User: An isoleucine near the start of the target's chain lies among the binding loops of this nanobody. The target is ribosomal-protein-alanine acetyltransferase from Sphingosinicella, possibly just one domain.

Target: MRHYRPVMIDDVPALAALMSRAFDPQYGEGWNGSQLLGTLAMSGTRAEIAVADGVPVGFALTRLAADDCELLLIAVDPSRSGQGIGTELLKRSIDLAKHAQVRRMFLEVRTGNNAARGLYERYGFICVGQRKDYYVGENHLRFDAMTMSLTL

Starting binder: QVQLQESGGGLVQAGGSLRLSCAASEHTSSIRITGWFRQAPGKEREFVAAIILRGGSTYYADSVKGRFTISRDNAKRTQYLQMSSLKPEDTAVYYCAAGGRRYAGYNGGFFDYWGQGTQVTVSS

Folding the sequences together gives this model.
Amino acid sequence: MRHYRPVMIDDVPALAALMSRAFDPQYGEGWNGSQLLGTLAMSGTRAEIAVADGVPVGFALTRLAADDCELLLIAVDPSRSGQGIGTELLKRSIDLAKHAQVRRMFLEVRTGNNAARGLYERYGFICVGQRKDYYVGENHLRFDAMTMSLTL
Amino acid sequence: QVQLQESGGGLVQAGGSLRLSCAASEHTSSIRITGWFRQAPGKEREFVAAIILRGGSTYYADSVKGRFTISRDNAKRTQYLQMSSLKPEDTAVYYCAAGGRRYAGYNGGFFDYWGQGTQVTVSS
């Protein structure tokens, strides 16, 4: 059985482990547990966790920035891909931003991540910019990001 | 409520060591996380290290990993930051922090209580 709730401080070790599984390290997109904790330690940050059969299987992290909300990441356990977890986390993140009464949401996504881009486009995100060499991956390779925006 | 007092800062040569201490004014069973942040002149405050008390997991910023060690003596209500192999880039005001929130939200992170800071200066 799957449910969604706010992240608790005691979830952080499990989320750090999930981060290491959820992102291919070659692209440099994933966060370590210290980056996650350092971000959650500051005000203006919210995270939602997906739990299936008592096990964390995904989460999303948002941050308020002036009149905007940044979707900093969505992570889903690859063993649970294709089950709508990323979609539900995105829908919940959009709802949180609406309740926070901000004007827009923003995100960065690797240009080559076609699945994530497709999901964001289906929910109304449009490309508003590009950042060259934004991600630093393995072997000093660099990858572009696309900045996408959703008006709320 | 809980007040935090840092000590142990000062001037040290590059390559040297310092131990920062942070004492809490009172014991409270509601604290769930303790940690250290720092702020260099002209920069934003940044995360250094933390302990999540349940389970004892420790976290370190990449810039200090391998050189700094955070620890806590619960009986003394004191946390420590052992800093080794110090670099001029570690020069900052160091802040002790603690929090009891179970959840972080837009109106507040995990840390509720902050010390006033102690200066660490690392000379070349």

How are mutations judged?

Expert: Structures and outcomes are computed rather than measured, with binding changes reflecting how a structure prediction model rates each variant's interface. Each round mutates the baseline, the best binder so far, and is compared with it. Numbering is sequential along each chain, making that isoleucine target I9.

User: What do A50M and R54H do together?

Expert: In CDR2, A50 grazes target L37 and R54 forms a salt bridge with target D10. The pair underperforms in silico. M50 rests against target L37 and A41, but H54 has no lasting contact, and binder R102 loses its backbone hydrogen bond to target I9. The missing charge pair may contribute, though neither mutation is isolated.

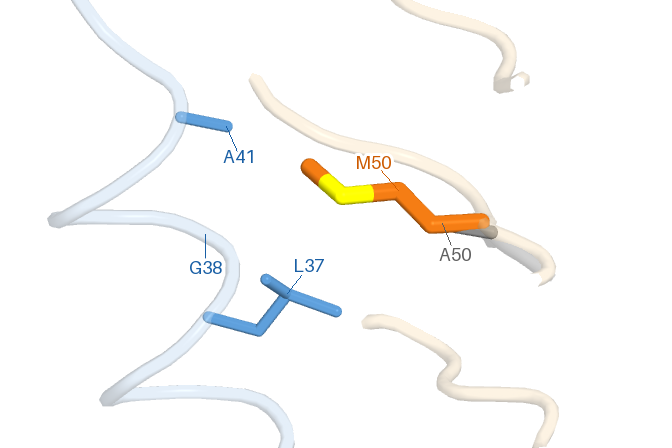
A50M near target L37, G38 and A41, with the old side chain gray, the new orange and the target blue. These views use one predicted model apiece and draw its polar contacts as dashes; a bond that most other predictions lack is treated as absent in the text.

User: What about Y103P with Y106L?

Expert: In CDR3, Y103 touches target P6 and M8. Y106 lies against target G44, T45, R46, T62, L64 and A100, hydrogen bonding to T62 and, backbone to backbone, G44. The prediction comes out about level, so the baseline stays. P103 keeps the same partners, while L106 only brushes its patch. The contacts don't explain why that loss is tolerated.

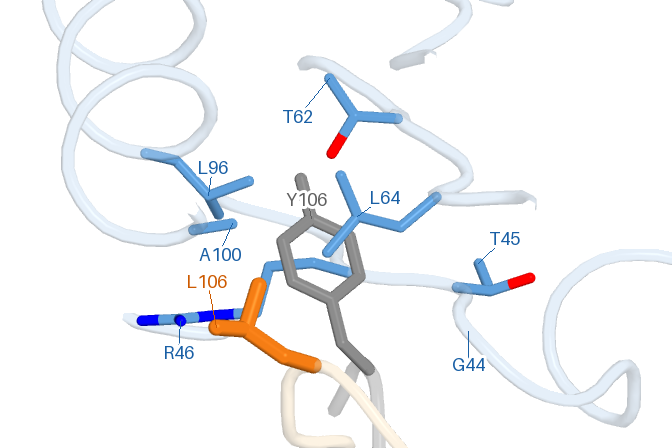
Y106L beside target G44, R46, T62 and L64.

User: And Y59F?

Expert: Y59 in CDR2 covers target V12, G33, S34 and L37. The variant is roughly equal by the score and is not kept. F59 retains those contacts and adds target P13, suggesting the hydroxyl is dispensable.

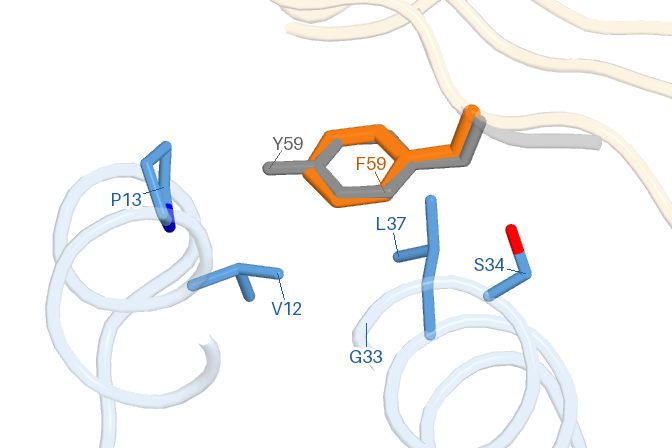
Y59F with target V12, P13, G33, S34 and L37.

User: How does Y103W fare?

Expert: It replaces the ring lying on target P6 and M8. In silico it performs about the same, leaving the baseline unchanged. W103 meets target V7, R46 and A47 instead, while the salt bridge to target D10 and backbone bond to target I9 disappear. Gains and losses may cancel.

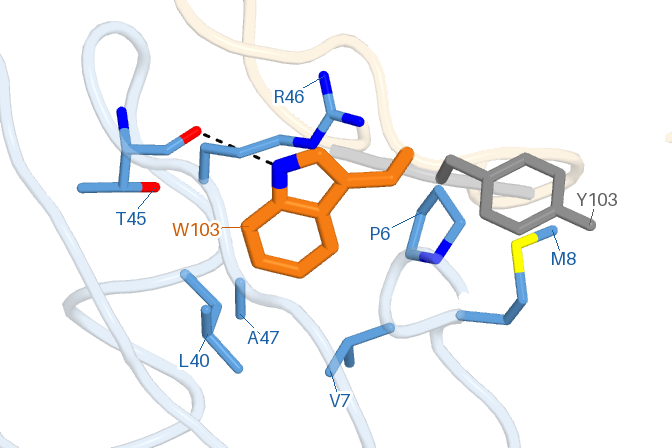
Y103W among target P6, V7, M8, R46 and A47.

User: What happens with G109S?

Expert: G109 in CDR3 skims target L40 through S43. The mutation comes out ahead in the prediction and enters the baseline. S109 only grazes target A41, and binder I52 gains target P13, so the contacts explain little. Serine may restrain a loop that glycine leaves flexible.

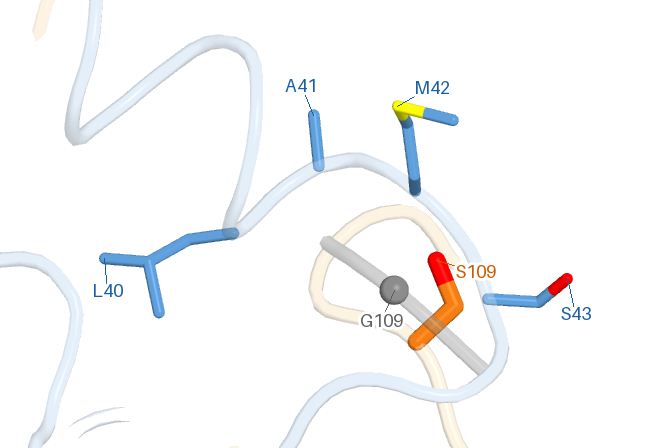
G109S alongside target L40, A41, M42 and S43.

User: And Y106G?

Expert: Y106 occupies the patch around target T62 and L64, now reaching L96 too. Glycine is inferior by the score. It makes only a backbone hydrogen bond to target R46, which probably cannot replace the ring's packing and the hydroxyl's bond.

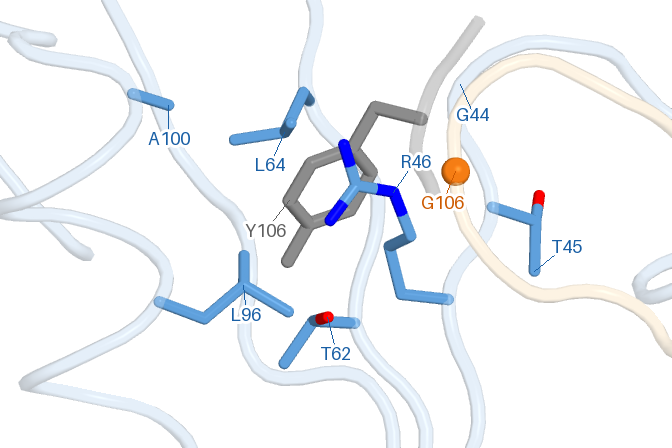
Y106G near target R46, T62, L64 and L96.

User: What does I33F do?

Expert: I33 in CDR1 nestles against target I9 and L37. This variant underperforms badly in silico. F33 keeps only I9, and binder Y106 loses its packing with target G44 and T45 and its bond to T62. The larger ring may fit poorly enough to disturb CDR3.

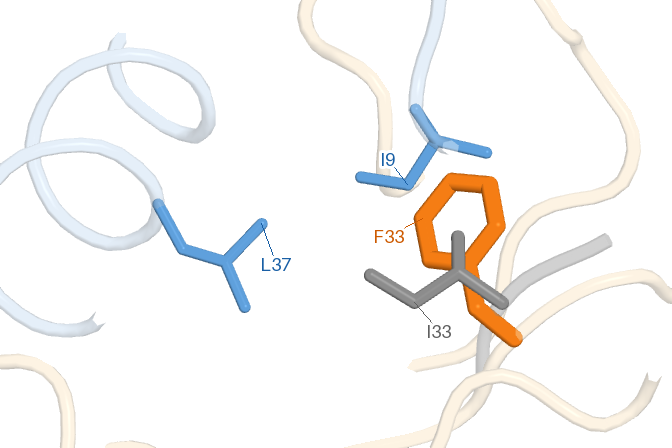
I33F beside target I9 and L37.

User: What about Y106L alone?

Expert: Again the mutation removes the tyrosine bonded to target G44 and T62. It comes out far behind in the prediction. L106 touches only target R46, suggesting that a branched hydrophobe cannot replace a flat, hydrogen-bonding ring. Its earlier tolerance may reflect the accompanying Y103P or the different baseline.

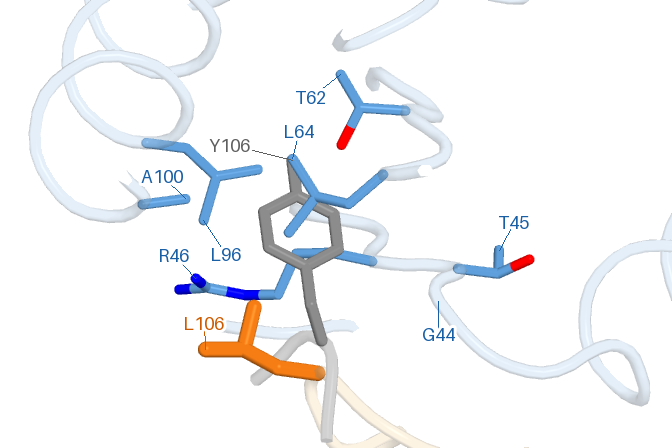
Y106L with target G44, T45, R46 and T62.

User: And Y59G with Y106Q?

Expert: Y59 rests on target V12, G33, S34 and L37, and Y106 on the patch around target T62. By the score, the pair is far inferior. The pose shifts, G59 makes only faint contact, Q106 has just a backbone bond to target R46, and binder I33 leaves target L37. Removing both rings plausibly unseats the binder, though their shares are unknown.

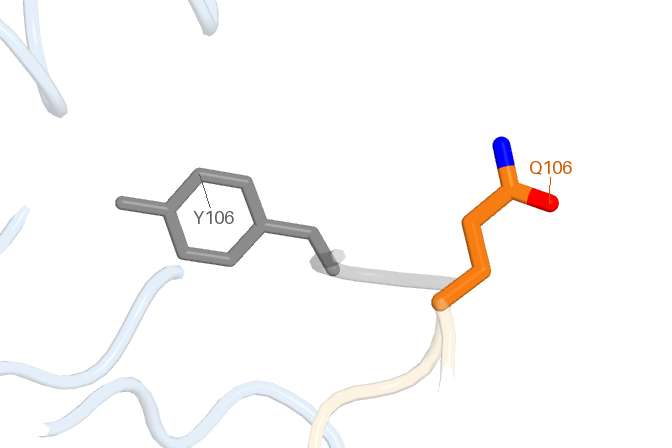
Y106Q, with the old binder laid onto the new pose.

User: How about a round with Y103P and F111Y?

Expert: In this baseline, Y103 touches target L40 and bonds to its backbone, while F111, also in CDR3, touches target A41. The pair outperforms the baseline in silico, and both carry forward. P103 settles on target P6 and M8. Y111 keeps A41 and adds a hydrogen bond to the backbone of target L37. That bond or proline's stiffness could help, but neither mutation can be credited alone.

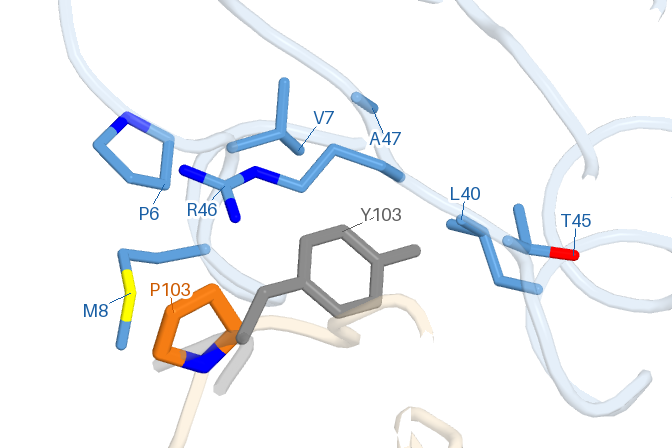
Y103P near target P6, M8 and L40.

User: What does I33A do?

Expert: I33 still spans target I9 and L37. Alanine comes out behind in the prediction. It reaches only I9, and binder R54 loses target D10. A methyl group seems too short to fill this hydrophobic space.

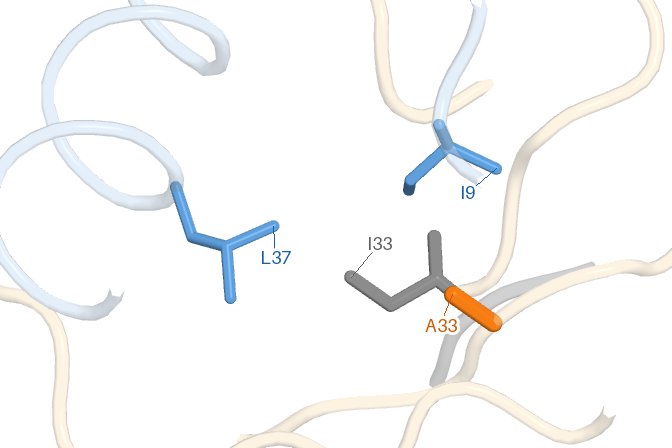
I33A beside target I9 and L37.

User: And S30N?

Expert: S30 in CDR1 has no persistent partner on the target. The result is essentially a tie by the score, so serine stays. N30 finds no partner either, which probably explains the indifference.

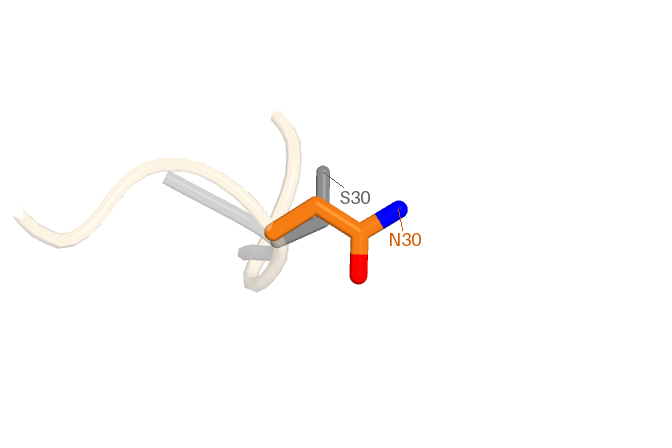
S30N, with no target residue close enough to draw.

User: What if I33A comes with N107A?

Expert: I33 contacts target I9 and L37, whereas N107 in CDR3 holds no stable contact. The combination underperforms in silico. A33 again loses L37, A107 stays unengaged, and binder Y111 loses its bond to target L37. The resemblance to I33A alone suggests that shortening this side chain is the main cost.

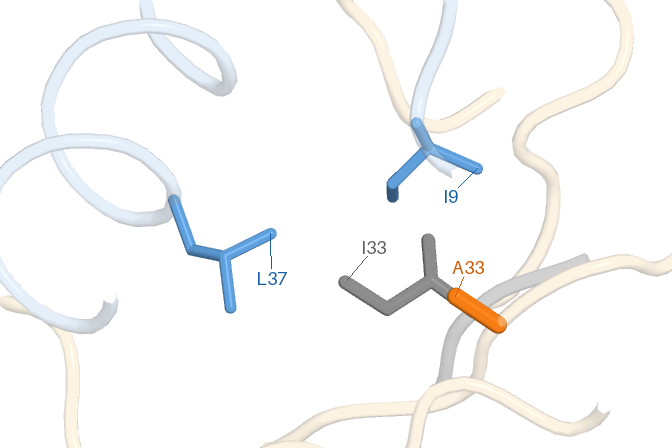
I33A with target I9 and L37.

User: And I33R?

Expert: This swaps the side chain against target I9 and L37 for a charged one. It is far inferior by the score. The binder cannot be placed reliably, so new contacts are unknown. Burying a long, charged group among hydrocarbons is a likely problem.

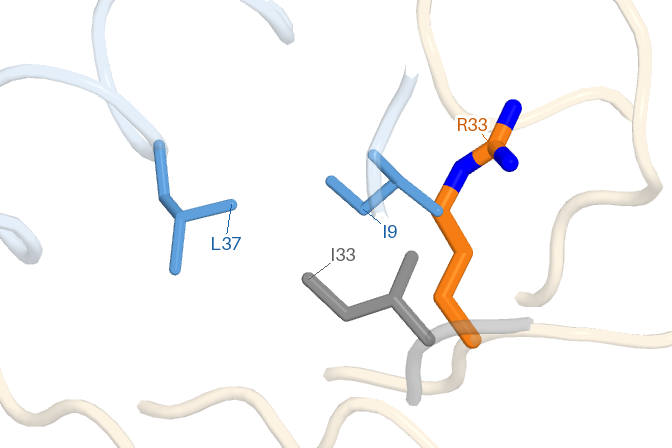
I33R near target I9 and L37.

User: What happens with F110Y?

Expert: F110 in CDR3 lies against target V7, M8, I9 and L40, sharing a backbone hydrogen bond with L40. Tyrosine is superior by the score and joins the baseline. Y110 keeps these contacts except M8 and bonds to the backbone of target V7. Binder S109 and Y106 also gain bonds to the backbones of target A41 and G44, respectively. The hydroxyl probably satisfies a polar group at the edge of this greasy patch while the ring stays seated.

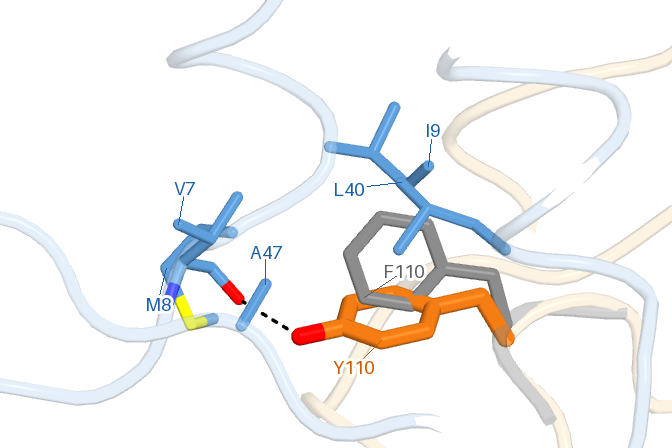
F110Y among target V7, M8, I9, L40 and A47.

User: Which design is best overall?

Expert: The one carrying Y103P, G109S, F110Y and F111Y comes out far ahead of the start in the prediction, with a confidently modelled interface.

Final binder: QVQLQESGGGLVQAGGSLRLSCAASEHTSSIRITGWFRQAPGKEREFVAAIILRGGSTYYADSVKGRFTISRDNAKRTQYLQMSSLKPEDTAVYYCAAGGRRPAGYNGSYYDYWGQGTQVTVSS

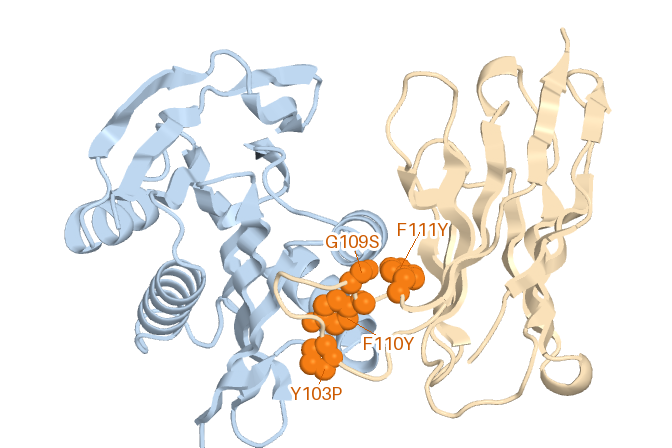
The final complex, with the target pale blue, the binder pale orange and side chains that differ from the start as orange spheres.

User: What does this target want from a binder?

Expert: The predictions favor fitted hydrophobic packing around target I9, L37, L40 and A41, supplemented by hydrogen bonds to the target's backbone. On the binder, that means a medium-sized aliphatic residue at 33, tyrosine at 110, and tyrosine at 106 for the patch around target T62. Serine is preferred to glycine at 109, and P103 with Y111 is favored as a pair. Either tyrosine or phenylalanine suits 59, alongside binder F47 on the target's S34 to G38 helix, while binder R32 and R54 offer positive charge near target D10.

The predictions discourage shrinking, enlarging or charging binder I33, stripping the ring from Y106, and combining A50M with R54H.